Engineer: The target is a DUF2917 domain-containing protein from Undibacterium.

Target sequence: MKKINAKDSFILQAGEVISASADIVLKLSIDCGRVWVTQEGDEYDYWLQAGETLVLQPLRHIVIEADGEFSRVDLLPCPMNERTPTSGNPRGQLAAA

Starting minibinder: SRLLARMLRRAARAGSERLFLEWKRAVLGSPSPLEALRAARDAVMRERDPRLRRRMRSYVHRARVEYADRVEAAQ

The predicted pose of the binder on its target:
Amino acid sequence: MKKINAKDSFILQAGEVISASADIVLKLSIDCGRVWVTQEGDEYDYWLQAGETLVLQPLRHIVIEADGEFSRVDLLPCPMNERTPTSGNPRGQLAAA
Amino acid sequence: SRLLARMLRRAARAGSERLFLEWKRAVLGSPSPLEALRAARDAVMRERDPRLRRRMRSYVHRARVEYADRVEAAQ
Repeated sequence: MKKINAKDSFILQAGEVISASADIVLKLSIDCGRVWVTQEGDEYDYWLQAGETLVLQPLRHIVIEADGEFSRVDLLPCPMNERTPTSGNPRGQLAAA
Repeated sequence: SRLLARMLRRAARAGSERLFLEWKRAVLGSPSPLEALRAARDAVMRERDPRLRRRMRSYVHRARVEYADRVEAAQ
């Protein structure tokens, strides 16, 4: 499992899968490619393309998978006003139970 | 595999850790765990009961974590 921090970047080859965790709230930003992201405790599947972002919660297992093509992702500091539950990425599937 | 989708649904309906672990072992022991996990995602998306779907999705995530950790350990 990788530790991820603000200002980190990752390259994933096509079909590559990584597990990760952060100590602080981060914003995952897709620079190129397309990824499938799942986050512990957040039961939505997220499909993210270039230019899309997702708020990652700290101390949770996160799985990032490159979907059939080379992908690069960046980790950014998350502004305080974007950390609330209502500021999540709307592009993902919303799973209401 | 339709068998794997039924195992996942059964584990989620019962809320059984033992049945979940049995399903996870079958998925991760398959010839292509990545494709089995993607098929499991499709089974989750087809499930109409929101409580069952939520638990199935949580199980799929837990299996994805273990798969990714195994791949990392093999490097």

Analyst: Every structure and binding outcome here is a computed prediction, and nothing is measured.

Engineer: Is swapping in R57K and H61M likely to hurt the interaction?

Analyst: Yes, predicted binding falls sharply. On binder helix 4, R57 forms a salt bridge with target D45, and H61 hydrogen-bonds to target T38. The variant has no reliable pose, and either swap could be responsible.

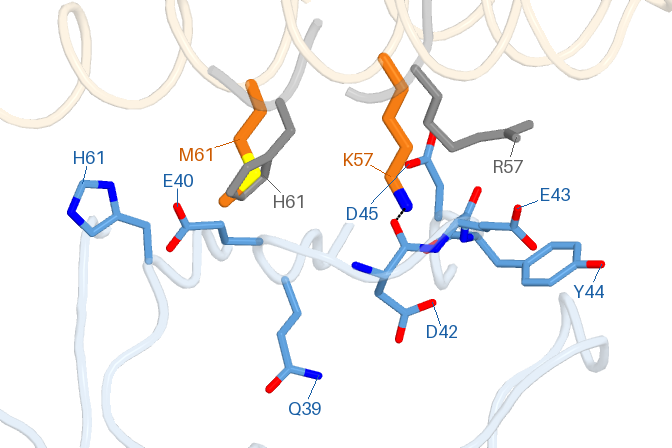
H61M and R57K near target Q39, E40, E43 and D45, with old side chains gray, new ones orange and target residues blue. Here and below, any dashes link polar atoms that lie close in one sampled model; the description keeps to bonds found in a majority of the models.

Engineer: Can I order R64N with E72Y without losing binding?

Analyst: No, binding is expected to drop steeply. Binder R64 lies against target W36 and V63 and pairs with E65, while binder E72 holds target M1. Asparagine may be too short to substitute, but the variant cannot be placed confidently.

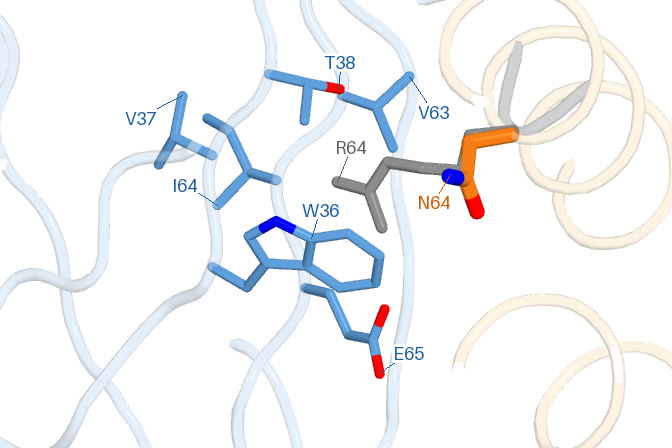
R64N overlaid on the earlier pose, beside target W36, T38, V63 and E65.

Engineer: Is the H61Y, R64M variant predicted to strengthen or weaken binding?

Analyst: It is predicted to weaken it greatly, leaving no dependable pose. Both original residues hydrogen-bond to target T38, and methionine also gives up the charge facing target E65. Losing that polar network is a plausible cause.

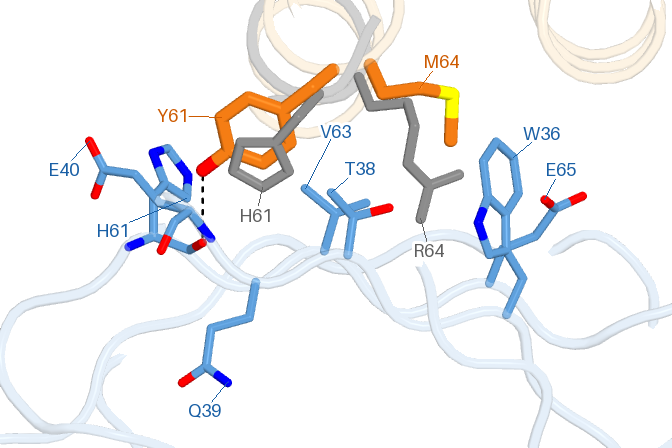
H61Y and R64M beside target W36, T38, E40 and E65.

Engineer: Are R54L and Y67L likely to hurt?

Analyst: Yes, modelled binding weakens and the placement becomes uncertain. On helix 4, R54 rests against target E43 and Y67 against target V17. This round cannot separate the two swaps.

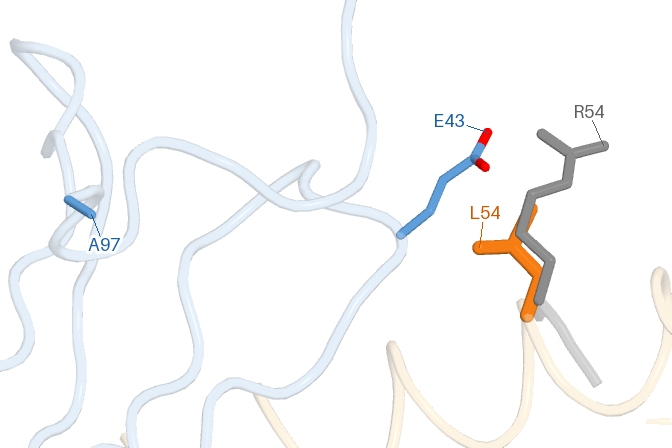
R54L with target E43 and A97.

Engineer: Can I order M45R without worrying about binding?

Analyst: Yes, predicted binding holds steady. Neither side chain at this helix 3 position touches the target consistently, although binder L34 gains contact with target G15. The starting design remains the parent sequence, on which the next swaps are made.

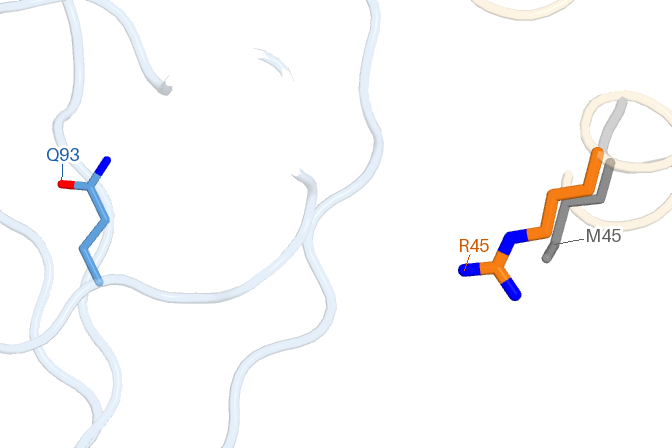
M45R with target Q93.

Engineer: Do R38K and E72R strengthen or weaken binding?

Analyst: They are predicted to weaken it severely. R38 on helix 3 forms a salt bridge with target E65, and binder E72 hydrogen-bonds to the backbone of target M1. One swap shortens a side chain and the other reverses a charge, but no trustworthy pose shows which matters.

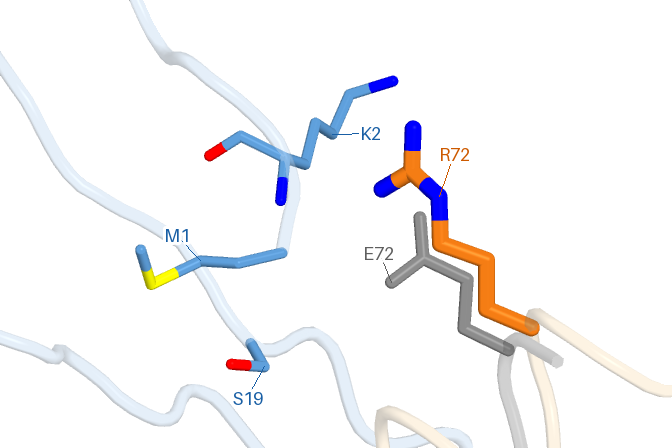
E72R near target M1, K2 and S19.

Engineer: Is A36V with R54L likely to hurt the interaction?

Analyst: No, it is predicted to help, and both swaps enter the parent sequence. Binder L54 touches target E43 as arginine did, position 36 stays off the interface, and binder R57 loses contact with target Y44. These contacts don't explain the gain. The result does cast suspicion on Y67L in the earlier pairing.

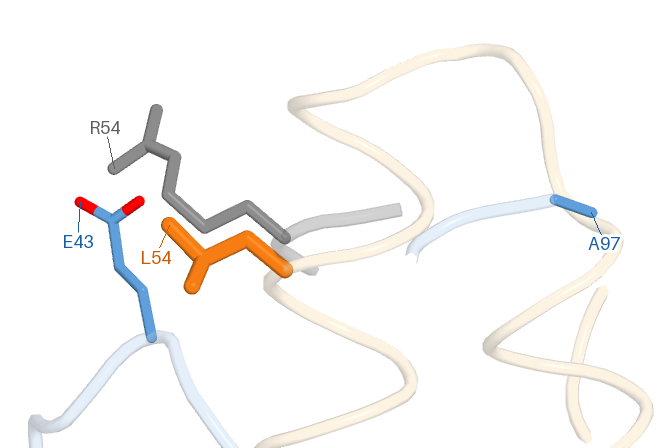
R54L beside target E43 and A97.

Engineer: Can I add R38P and A68G without losing binding?

Analyst: No, computed binding drops heavily, with no settled pose. Proline removes the charge that pairs with target E65, and glycine removes the methyl group facing target V17, I18 and S19. Both also tend to destabilize helices, which may contribute.

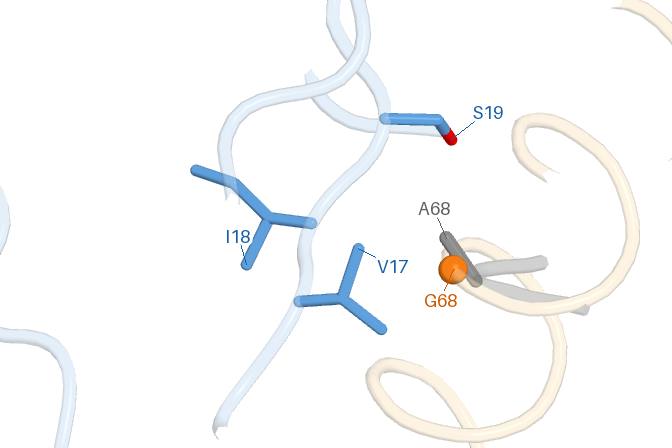
A68G overlaid on the earlier pose, by target V17, I18 and S19.

Engineer: Does R64K alone strengthen or weaken binding?

Analyst: It is predicted to weaken it greatly, and the binder has no clear placement. Arginine covers target W36 and V63 while bonding to T38 and E65. Lysine keeps the charge but lacks the flat guanidinium group, so charge alone appears insufficient.

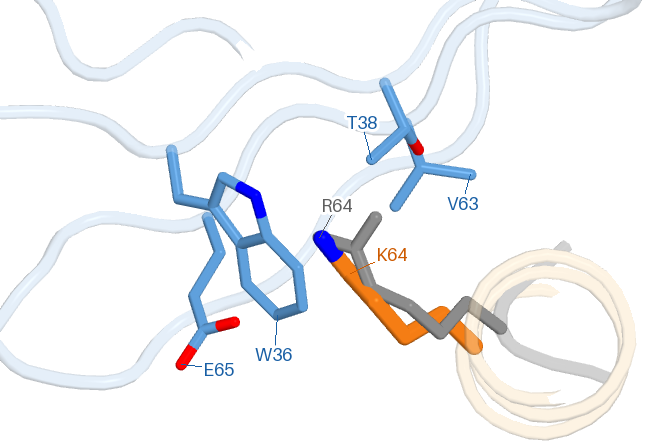
R64K among target W36, T38, V63 and E65.

Engineer: Is R64Y likely to hurt?

Analyst: No, predicted binding improves greatly, and Y64 joins the parent sequence. Tyrosine keeps the contacts with target W36 and V63, adds V17, and trades the E65 salt bridge for a hydrogen bond, though the T38 bond goes. Binder R41 now pairs with target E65. A broad, flat side chain with a polar tip seems to suit this strand surface, which would also explain arginine faring better than lysine.

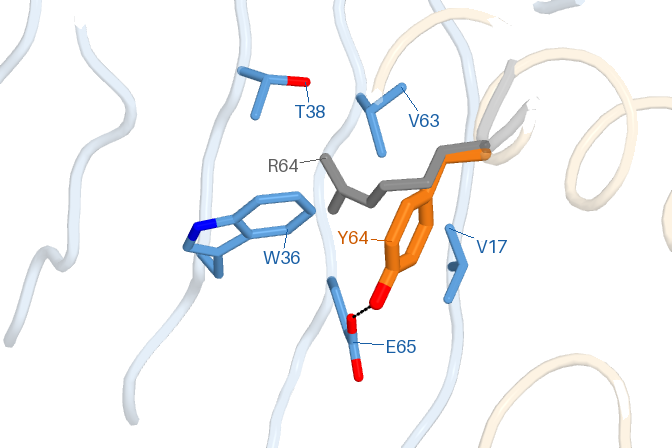
R64Y among target V17, W36, V63 and E65.

Engineer: Can I order R57N with Y67F and keep the binding?

Analyst: No, binding is expected to drop. Binder R57 lies along target E43 and Y44, whereas the shorter asparagine only grazes that loop. Binder F67 retains tyrosine's contact with target V17, so R57N is the likelier cause, though it isn't isolated.

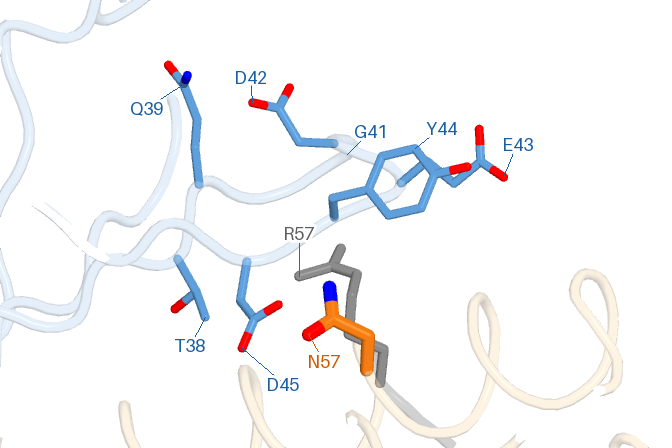
R57N near target D42, E43, Y44 and D45.

Engineer: Does A68L strengthen or weaken binding?

Analyst: It is predicted to weaken it. Leucine meets the same target residues as alanine, V17, I18 and S19. However, binder Y67 loses target V17, and binder H61 and D69 lose hydrogen bonds to the target backbone. Despite new contacts elsewhere, the added bulk may shift helix 4 unfavorably.

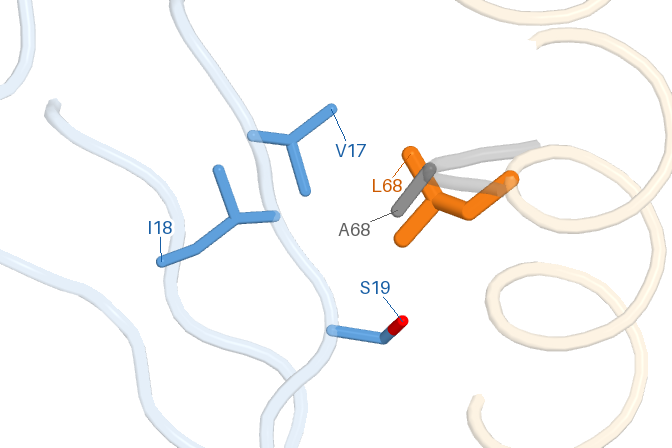
A68L against target V17, I18 and S19.

Engineer: Are R41N and R57Q likely to hurt?

Analyst: Yes, the predicted loss is large, and no convincing pose emerges. Binder R41 lies on target W36 and W47 and pairs with E65, while binder R57 meets target E43 and Y44. Shorter, neutral amides probably serve these aromatic and acidic patches poorly.

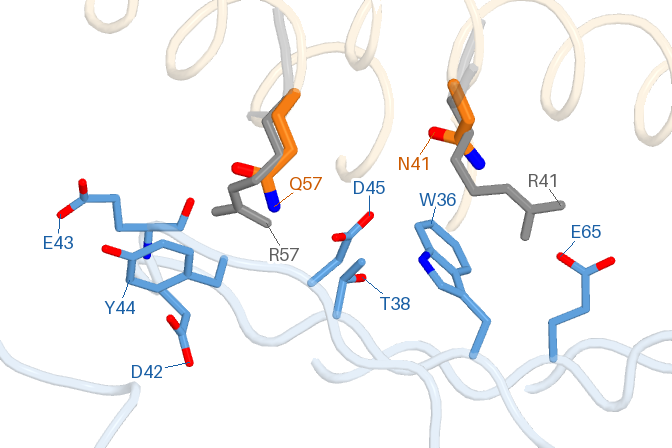
R57Q and R41N overlaid on the earlier pose, near target W36, E43, Y44 and E65.

Engineer: Can I order E72R by itself without losing binding?

Analyst: Yes, modelled binding stays about the same, and the parent sequence keeps E72. Arginine gives up the backbone hydrogen bond to target M1 but touches both M1 and K2. That tolerance points toward R38K in the earlier pair, although the parent sequence has since changed.

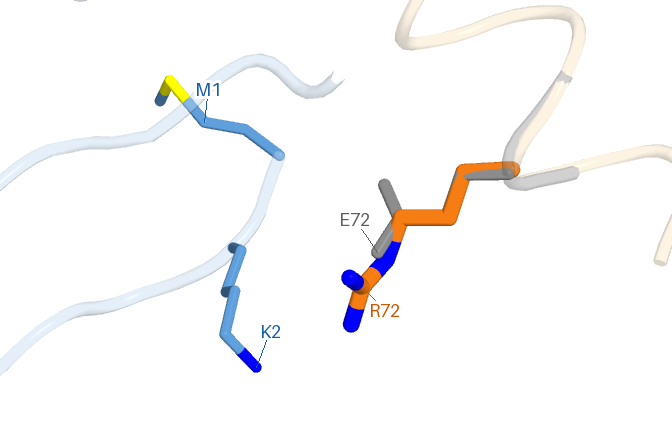
E72R beside target M1 and K2.

Engineer: Do L34A and Y64L strengthen or weaken binding?

Analyst: They are predicted to weaken it sharply, with the pose unresolved. Binder L34 and Y64 both touch target V17. Smaller side chains probably cover that patch less well, and leucine cannot hydrogen-bond to target E65.

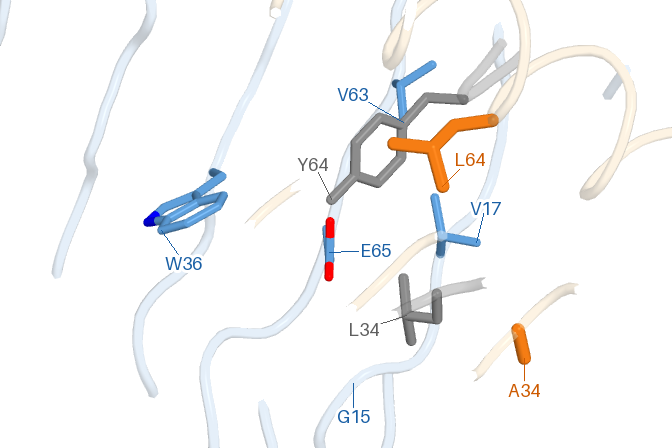
Y64L and L34A near target G15, V17, W36 and E65.

Engineer: Is R9L with M45R likely to hurt?

Analyst: No, it is predicted to help, and both swaps are carried forward. Unlike methionine, binder R45 engages target D45, through a salt bridge and a backbone hydrogen bond. Binder R38 also gains a bond to the backbone of target G15. Position 9, on helix 1, stays off the interface. R45 looks like the contributor, but M45R alone is neutral in the starting design, so L9 or the intervening swaps may matter.

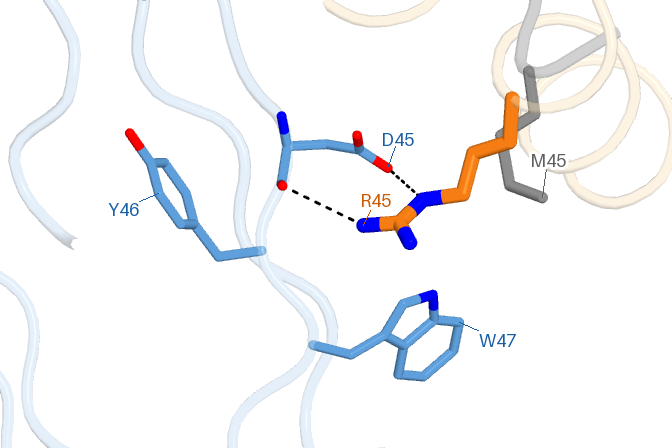
M45R beside target D45, Y46 and W47.

Engineer: Can I order R45Q with Y64R without worrying?

Analyst: No, expected binding falls a long way. Binder Q45 loses hold of target D45. Binder R64 recovers its bonds to target T38 and E65 but misses V17, and binder R41 loses its salt bridge to target E65. Both swaps may contribute.

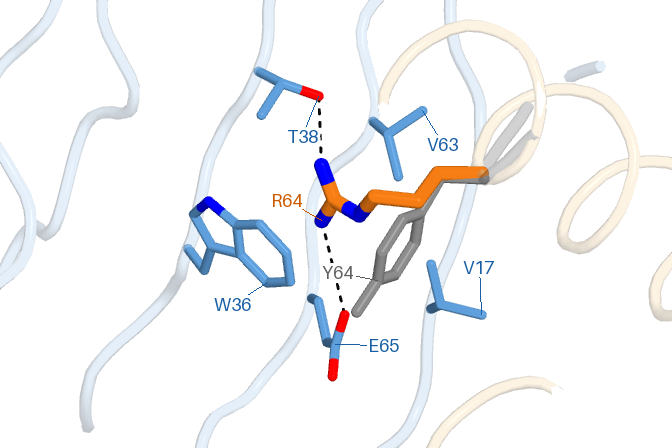
Y64R among target V17, W36, T38 and E65.

Engineer: Do R45L and E72S strengthen or weaken binding?

Analyst: They are predicted to weaken it greatly. Leucine only brushes target D45 and cannot pair with its charge, while serine loses steady contact with target M1. The loss cannot be assigned to either alone.

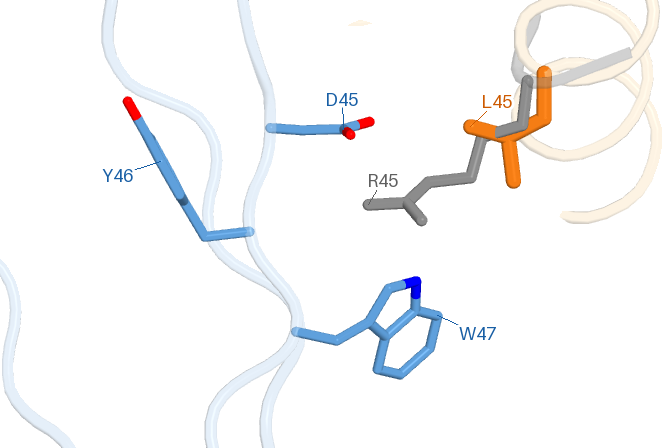
R45L near target D45, Y46 and W47.

Engineer: Are H61S and Y67F likely to hurt?

Analyst: Yes, predicted binding suffers badly, and the pose is uncertain. Binder H61 hydrogen-bonds to target T38 and nestles against target Q39, E40 and H61, a span serine is probably too small to fill. Binder F67 keeps contact with target V17 in an earlier round, making H61S the stronger suspect.

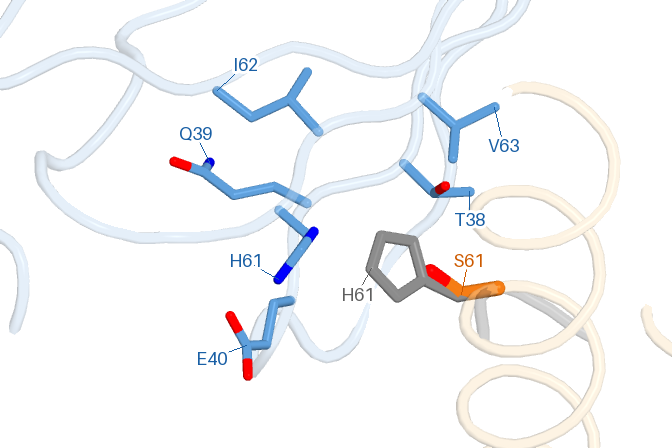
H61S overlaid on the earlier pose, among target T38, Q39, E40 and H61.

Engineer: Which design comes out best overall?

Analyst: The one carrying R9L, A36V, M45R, R54L and R64Y. It has a confidently modelled interface and is predicted to bind far better than the start.

Its sequence: SRLLARMLLRAARAGSERLFLEWKRAVLGSPSPLEVLRAARDAVRRERDPRLRLRMRSYVHRAYVEYADRVEAAQ

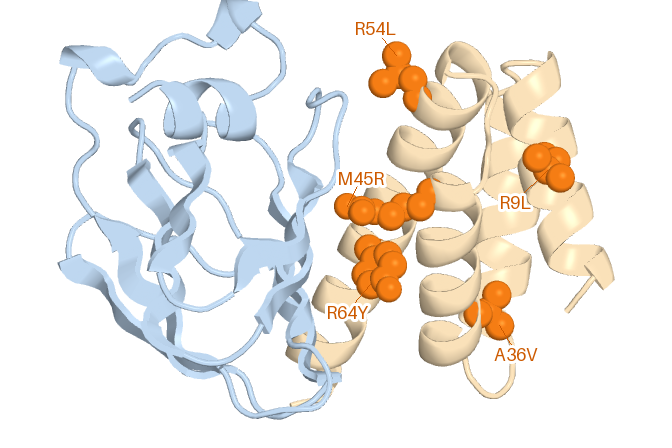
The whole final complex, with the target pale blue, the binder pale orange and side chains that differ from the start as orange spheres.

Engineer: What does this target want from a binder?

Analyst: The predictions favor an interface carried by binder helices 3 and 4. Position 64 has the clearest preference: tyrosine, which covers target V17, W36 and V63 and hydrogen-bonds to E65. Position 68 does better with alanine than with bulky leucine, while position 72 accepts glutamate or arginine.

The other preferences rest on paired swaps and are less certain. They favor binder arginines at 38 and 41 facing target E65, and at 45 and 57 facing the target's acidic loop around D45. They also favor binder H61 against target T38, with binder L34 and Y67 against target V17.

The predictions argue against shortening or neutralizing those arginines, assuming lysine can stand in for arginine, giving up the tyrosine at 64, or putting proline and glycine into the contact helices.